# Reading an antibody interface with a Lactobacillaceae DUF6440 protein

The target was a DUF6440 family protein from Lactobacillaceae, possibly a single domain of it. The binder was an antibody Fv, with its heavy chain (HC) and light chain (LC) each numbered sequentially.

Target: MAKRFKLLEESFTGVSVYVDRETGVEYGGYGSSLIPLLDANGSVKINAKTAEKLLADKRRKKNKDE

Starting Fv: VH: QVQLVQSGPEVKKPGASVKVSCKASGYTFTHYFISWVRQAPGQGLEWLGWIVIRFGDTNYAQKFQGRVTMTTDTSTSTASMELRSLRSDDTAVYYCARNYMLYDEKTKVILFIGGPPWGQGTLVTVSS VL: DIQMTQSPVSLSASVGDRVTITCRASQSISKNLNWYQQKPGRAPKLLIYYASRLHTGGPSRFSGRGSETEFSLTISSLQPEDFATYYCQQAYSTDFTFGQGTKLEIK

The predicted pose of the binder on its target:
Amino acid sequence: MAKRFKLLEESFTGVSVYVDRETGVEYGGYGSSLIPLLDANGSVKINAKTAEKLLADKRRKKNKDE
Amino acid sequence: QVQLVQSGPEVKKPGASVKVSCKASGYTFTHYFISWVRQAPGQGLEWLGWIVIRFGDTNYAQKFQGRVTMTTDTSTSTASMELRSLRSDDTAVYYCARNYMLYDEKTKVILFIGGPPWGQGTLVTVSS
Amino acid sequence: DIQMTQSPVSLSASVGDRVTITCRASQSISKNLNWYQQKPGRAPKLLIYYASRLHTGGPSRFSGRGSETEFSLTISSLQPEDFATYYCQQAYSTDFTFGQGTKLEIK
Repeated sequence: MAKRFKLLEESFTGVSVYVDRETGVEYGGYGSSLIPLLDANGSVKINAKTAEKLLADKRRKKNKDE
Repeated sequence: QVQLVQSGPEVKKPGASVKVSCKASGYTFTHYFISWVRQAPGQGLEWLGWIVIRFGDTNYAQKFQGRVTMTTDTSTSTASMELRSLRSDDTAVYYCARNYMLYDEKTKVILFIGGPPWGQGTLVTVSS
Repeated sequence: DIQMTQSPVSLSASVGDRVTITCRASQSISKNLNWYQQKPGRAPKLLIYYASRLHTGGPSRFSGRGSETEFSLTISSLQPEDFATYYCQQAYSTDFTFGQGTKLEIK
């Protein structure tokens, strides 16, 4: 569980930014709570680097299983 | 359409409990959190707490700690708030509101936004 | 808890007037302040977030300013539909406290 959510940015104002390594979704962390971050368009904020890695991993696994 | 629809009005005696429900539609329920806010007749808005839908984590106002329980049912897209040990000064309209954290790319700040939507409100009357 | 104090508690004004209401925080909240409009019998409606950002669909006659502990909401030319109660809310800490409200009555 702890390694699933990677700290991206630490804030002294009480909210830190995490990424869920399994989905690429970014979260604001406050105390013990994780709340999904939205972008300016109202969409769930996706970490681009993590999403690209997840897609690449899925292609490698699919090719290996074939 | 994005909306929150609350359960109907309640009349309770002192010492009882009340549970108000809030059904979400038109958006991805688990991407947000829900605040509960009440308003006594002729008075201002009072925040009771919030619940993170995805994980069920709650944060209650100190005044209500020990008397309030907030829950969710993601299979029905419903948030609920239960207030126990009711007193006459708990008479109020109770609102649910969809809240979210907005990441502002320009300033790199995280903002807490209260609605829309808000539910239509649920009148809870506590009288002997 | 962060205390939010609004003034005035109520005021009356005429259509076309410029109206300003204020909100003071008991500690610095940076610009983490929201403004809501509430008409009788209705749920609150978000007008301003982050002290000065007009929420989508809000009338341009509404503006907000301020930072740290002192904030204001201004209506540049009051319209009949602006009769309402206005609330500030701090959004700096997760316990989202409101000001006590300012009731605006149109003469």

The target site combined strand residues, including Phe5, Tyr27, Tyr30, Leu34 and Ile35, with loop residues such as Val15, Leu37, Leu38 and Lys45. All structures and outcomes here were computed, and no affinity was measured. Each mutant was compared with the parent, meaning the best design up to that point. Below, binder residues carry HC or LC, and unprefixed residues belong to the target.

## 1. HC Phe55→Ile

In CDR-H2, HC Phe55 lay against Phe5, Tyr27 and Leu34. With isoleucine there, predicted binding was weaker. The mutant had no reliable pose, but a smaller, branched side chain plausibly covered this aromatic patch less well.

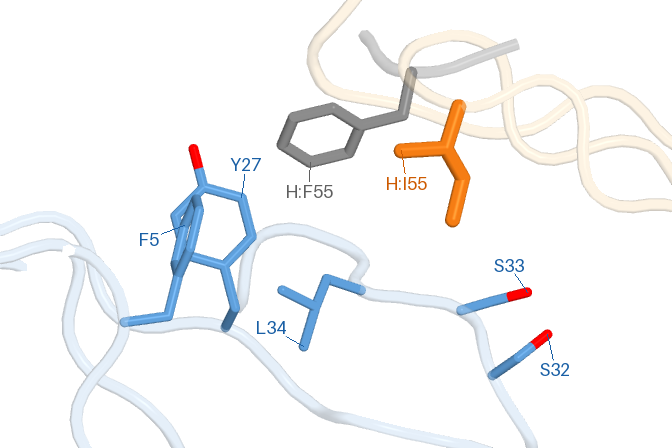
HC Phe55→Ile near Phe5, Tyr27 and Leu34, with the old side chain gray, the new one orange and target residues blue. In every panel, a dashed line is a polar contact in that particular model; some don't hold up in repeat predictions, and the text doesn't count them.

## 2. HC Asp57→Lys, Tyr103→His and Phe112→Tyr

HC Asp57 in CDR-H2 only grazed Ser32, Ser33 and Leu34. In CDR-H3, HC Tyr103 contacted Leu37 and Lys45 and made a backbone hydrogen bond with Leu38, while HC Phe112 touched Val15. The mutant was a far poorer predicted binder. Its pose was uncertain, and the charge reversal could not be separated from the ring changes.

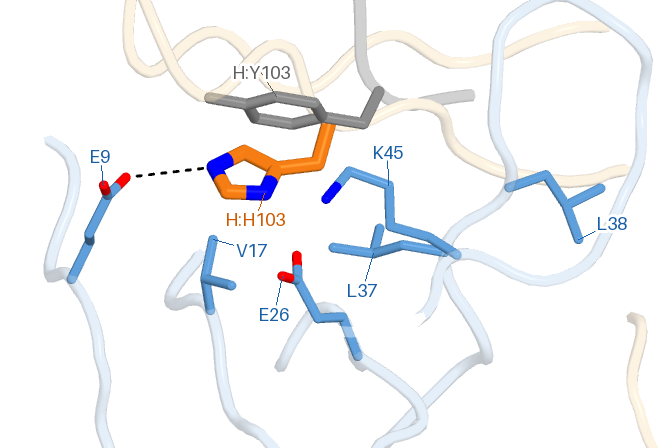
HC Tyr103→His beside Leu37, Leu38 and Lys45.

## 3. HC Phe33→Asn

HC Phe33 in CDR-H1 rested on Ile35. Asparagine was expected to hurt binding greatly. No dependable pose emerged, though a small polar amide would be an unlikely partner for that hydrocarbon side chain.

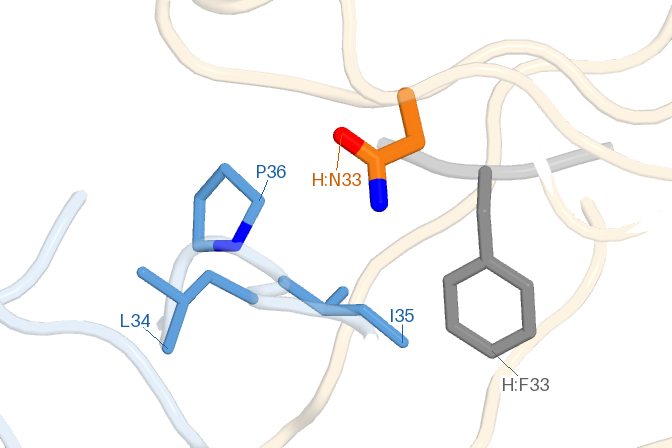
HC Phe33→Asn next to Leu34, Ile35 and Pro36.

## 4. HC Glu105→Tyr

HC Glu105 in CDR-H3 formed a salt bridge with Lys45. The mutant outperformed in silico and became the parent. The tyrosine lay against Lys45, and the backbone of LC Ala91 gained a hydrogen bond to Tyr30. A ring can cover a lysine's hydrocarbon stem, which may have offset the lost charge pair in this parent.

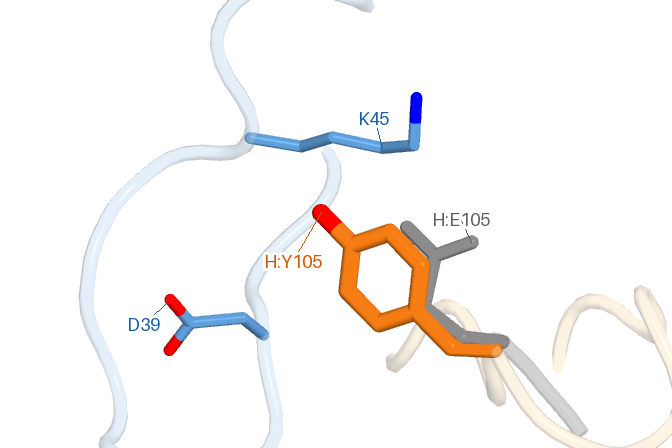
HC Glu105→Tyr with Asp39 and Lys45.

## 5. HC Phe55→Asn, Leu102→Val and Phe112→Asn

HC Phe55 covered Phe5, Tyr27 and Leu34, HC Leu102 in CDR-H3 touched Asp39, and HC Phe112 now met Tyr30. Predicted binding was much weaker, and the complex could not be placed with confidence. The combined loss of nonpolar surface was a likely cause.

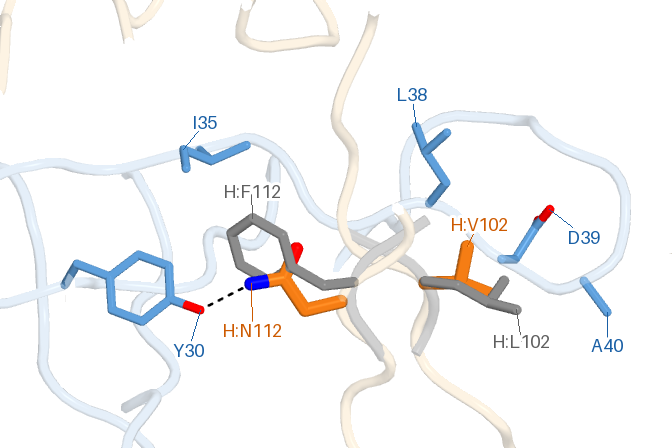
HC Leu102→Val and Phe112→Asn among Tyr30, Ile35 and Asp39.

## 6. HC Arg54→Tyr and Leu102→Tyr, LC Tyr50→Lys

HC Arg54 in CDR-H2 made a salt bridge with Asp20 and a hydrogen bond to Tyr27, while sitting near the like-charged Arg4. HC Leu102 touched Asp39, and LC Tyr50 in CDR-L2 had no consistent partner. This combination underperformed badly in silico. Without a trustworthy pose, the cause remained unclear.

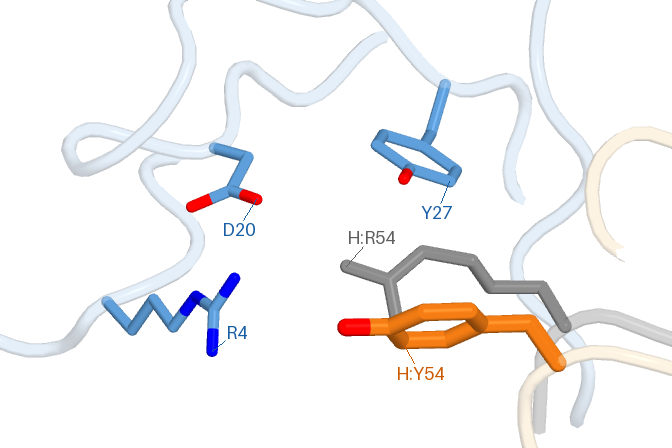
HC Arg54→Tyr, overlaid on the parent's pose, near Arg4, Asp20 and Tyr27.

## 7. HC Phe55→Ile

This mutation was now made in the parent carrying HC Tyr105, where the ring still contacted Phe5, Tyr27 and Leu34. The result was a much poorer predicted binder. Its pose was again unresolved, but the repeated setback suggested that hydrophobicity alone was insufficient here.

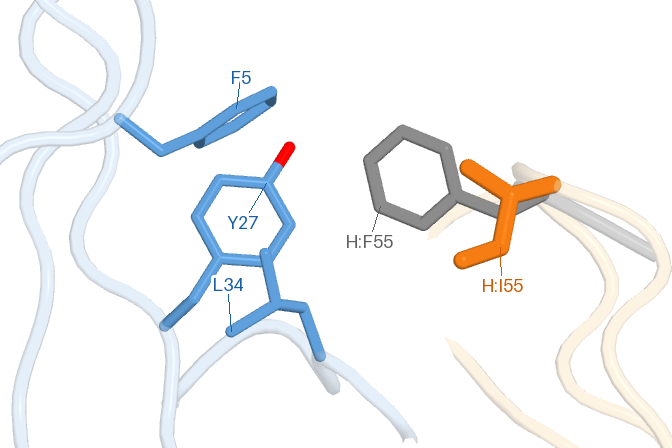
HC Phe55→Ile, superimposed on the parent's pose, with Phe5, Tyr27 and Leu34.

## 8. HC Met101→Leu

HC Met101 in CDR-H3 reached Val15, Gly28, Tyr30, Ile35 and Leu37, and made a backbone hydrogen bond with Leu38. Predicted binding was stronger with leucine, so this mutant became the parent.

Leucine kept those interactions except the one with Val15. Elsewhere, HC Trp50 left Ser33, and Tyr30 lost its contact with HC Phe112 and its hydrogen bond to the LC Tyr92 backbone. The contacts did not explain the gain; perhaps the less flexible leucine fitted this hydrophobic surface at a lower entropic cost.

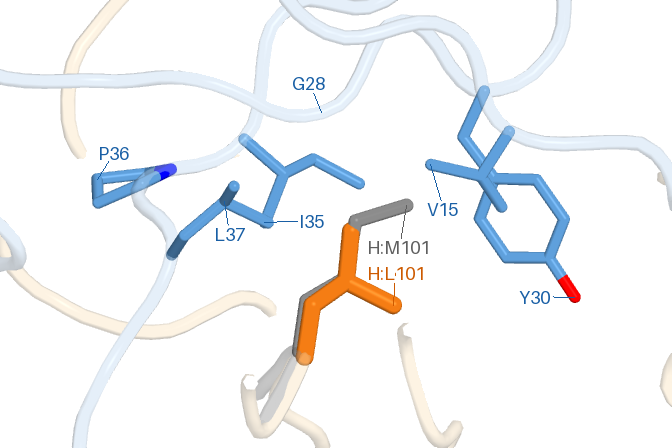
HC Met101→Leu amid Val15, Gly28, Tyr30, Ile35 and Leu37.

## 9. HC Phe55→Ile

In the parent with HC Leu101, HC Phe55 still spanned Phe5, Tyr27 and Leu34. The isoleucine mutant underperformed in silico. It retained only Leu34, while HC Asp57 lost a hydrogen bond to Ser33 and HC Arg54 moved away from Arg4. Losing both aromatic partners probably accounted for the decline.

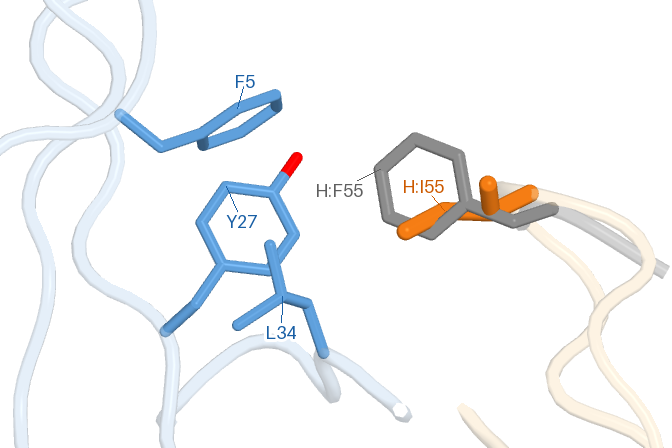
HC Phe55→Ile facing Phe5, Tyr27 and Leu34.

## 10. HC Tyr105→Glu and Leu111→Tyr, LC Phe96→Trp

HC Tyr105 lay against Lys45, HC Leu111 in CDR-H3 had no stable target contact, and LC Phe96 in CDR-L3 rested on Tyr30. The mutant was a better predicted binder and replaced the parent.

LC Trp96 both packed against Tyr30 and hydrogen-bonded to it, as an indole can and a phenyl ring cannot. The LC Ser93 backbone also bonded to Tyr30, and HC Phe112 gained Val15 and Tyr30, although HC Leu101 left Tyr30. The restored HC Glu105 hardly reached Lys45, and HC Tyr111 found no steady partner. A closer fit around Tyr30 was a plausible explanation, but none of these mutations was isolated.

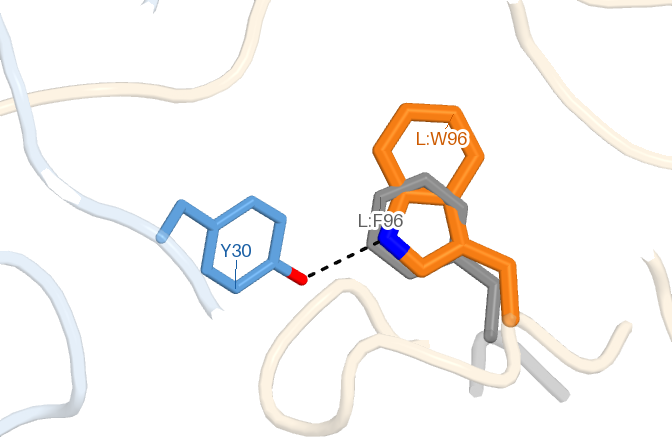
LC Phe96→Trp beside Tyr30.

## 11. HC Phe112→Ile

HC Phe112 now bridged Val15 and Tyr30. Isoleucine left predicted binding about the same, and the parent was kept. Both contacts survived, and HC Leu101 picked up Gly28, suggesting that this spot did not require a ring.

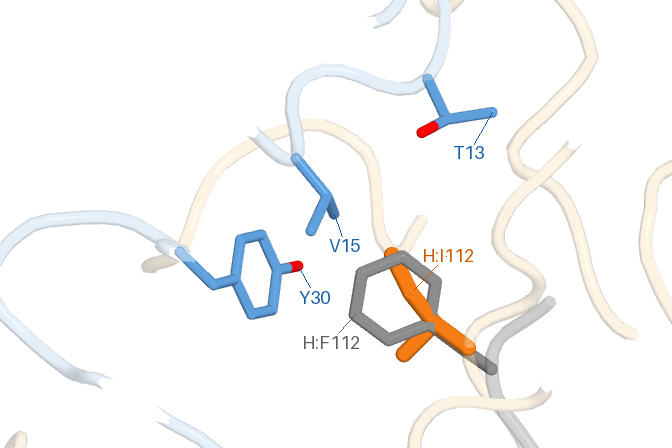
HC Phe112→Ile with Thr13, Val15 and Tyr30.

## 12. HC Arg54→Leu

In this parent, HC Arg54 sat near Arg4 without its earlier salt bridge. The mutant performed comparably in silico and was not adopted. Leucine removed the like-charge pairing and contacted Tyr27, but HC Asp57 lost its hydrogen bond to Ser33. These changes may have cancelled.

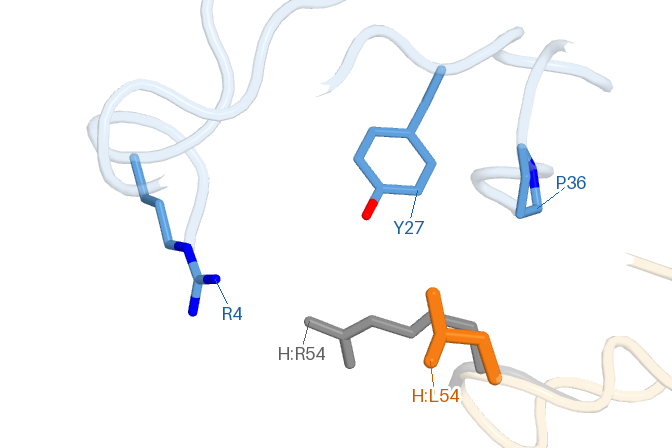
HC Arg54→Leu near Arg4, Tyr27 and Pro36.

## 13. HC Phe112→Leu

Leucine replaced the ring that touched Val15 and Tyr30. Predicted binding was essentially unchanged, so the parent stayed. HC Leu112 held Tyr30 but not Val15, and HC Leu101 again gained Gly28. The position seemed to tolerate several hydrophobic shapes.

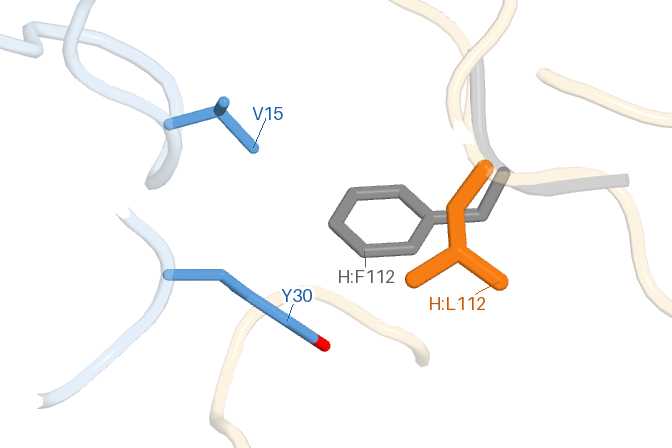
HC Phe112→Leu alongside Val15 and Tyr30.

## 14. HC Tyr103→Arg

HC Tyr103 leaned on Lys45 and shared a backbone hydrogen bond with Leu38. Arginine was expected neither to help nor to hurt appreciably, and it was not carried forward. It preserved both interactions and added a salt bridge with Glu9. The cost of desolvating the charges may have offset that addition.

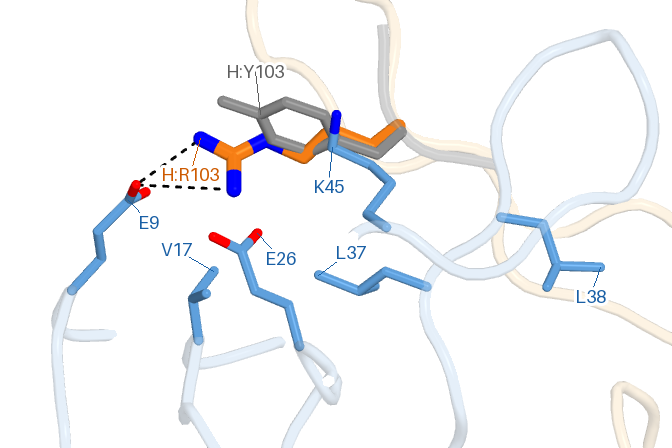
HC Tyr103→Arg with Glu9, Leu38 and Lys45.

## 15. HC Phe55→Ile and Glu105→Tyr, LC Ala91→Gly

HC Phe55 covered Phe5, Tyr27 and Leu34, HC Glu105 scarcely met Lys45, and LC Ala91 in CDR-L3 bonded to Tyr30 through its backbone. Together, the mutations gave weaker predicted binding. HC Tyr105 regained Lys45 and LC Gly91 kept the backbone bond, but HC Ile55 only brushed Leu34, and HC Asp57 lost its bond to Ser33. Given its effect alone, HC Phe55→Ile was the likeliest cause.

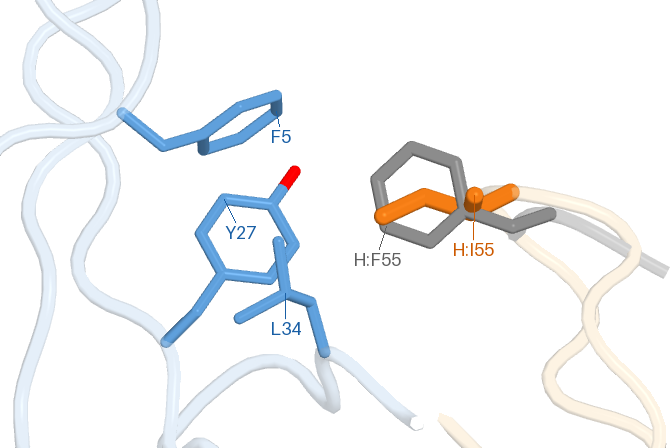
HC Phe55→Ile near Phe5, Tyr27 and Leu34.

## 16. HC Leu101→Ile

HC Leu101 contacted Ile35 and Leu37 and made the backbone hydrogen bond with Leu38. Its isomer was a far poorer predicted binder.

Isoleucine kept these interactions, but its surroundings shifted. HC His31 lost its contact with Leu38 and its hydrogen bond to the Gly42 backbone, and HC Ile110 left Leu37. New interactions joined HC Trp50 to Ser33, HC Tyr103 to Val17 and HC Glu105 to Lys45. Branching at the β-carbon, which methionine and leucine both lack, may have disturbed the seating of the loop.

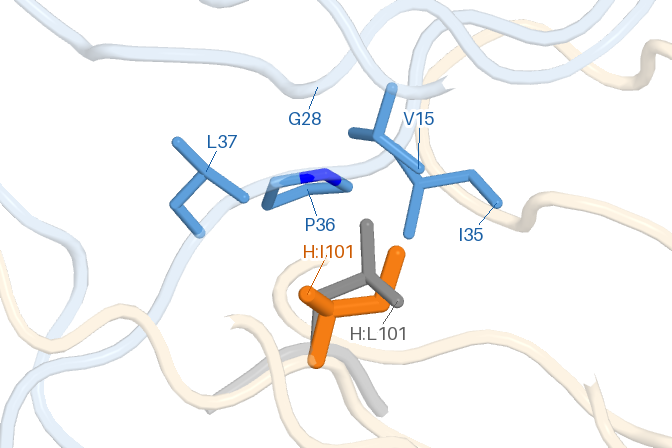
HC Leu101→Ile among Val15, Ile35 and Leu37.

## What the predictions favored

The best design was mutant 10, which differed from the start by HC Met101→Leu, HC Leu111→Tyr and LC Phe96→Trp. It was a far better predicted binder than the starting Fv, although confidence in its modelled interface was only moderate.

Final Fv: VH: QVQLVQSGPEVKKPGASVKVSCKASGYTFTHYFISWVRQAPGQGLEWLGWIVIRFGDTNYAQKFQGRVTMTTDTSTSTASMELRSLRSDDTAVYYCARNYLLYDEKTKVIYFIGGPPWGQGTLVTVSS VL: DIQMTQSPVSLSASVGDRVTITCRASQSISKNLNWYQQKPGRAPKLLIYYASRLHTGGPSRFSGRGSETEFSLTISSLQPEDFATYYCQQAYSTDWTFGQGTKLEIK

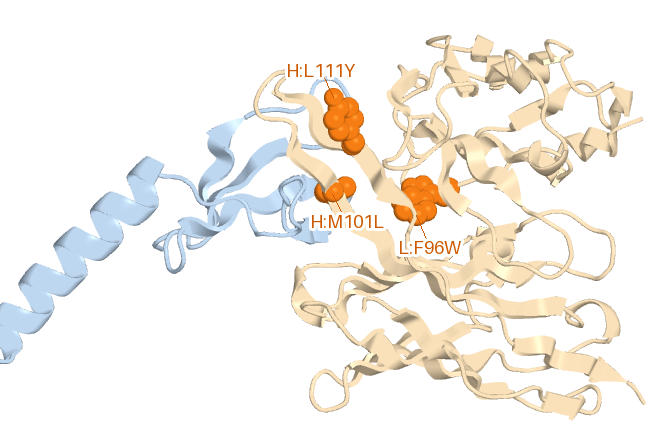
The whole final complex, with the target pale blue, the binder pale orange and side chains that differ from the start as orange spheres.

The predictions favored hydrophobic cover for Ile35 and Leu37, supplied by phenylalanine at HC 33 and leucine at HC 101, with backbone hydrogen bonds from HC 101 and 103 to Leu38. The patch of Phe5, Tyr27 and Leu34 preferred an aromatic ring at HC 55. Tyr30 appeared to suit combined packing and hydrogen bonding from CDR-L3, including LC Trp96, though that mutation was never tested alone.

Other positions were more permissive. HC 112 accepted phenylalanine, isoleucine or leucine, HC 54 arginine or leucine, and HC 103 tyrosine or arginine. Tyrosine at HC 105 was expected to help in one parent, yet the best design had glutamate.

The clearest choices to avoid were asparagine at HC 33 and isoleucine at HC 55 or 101. Overall, the models rewarded well-shaped nonpolar side chains more than salt bridges.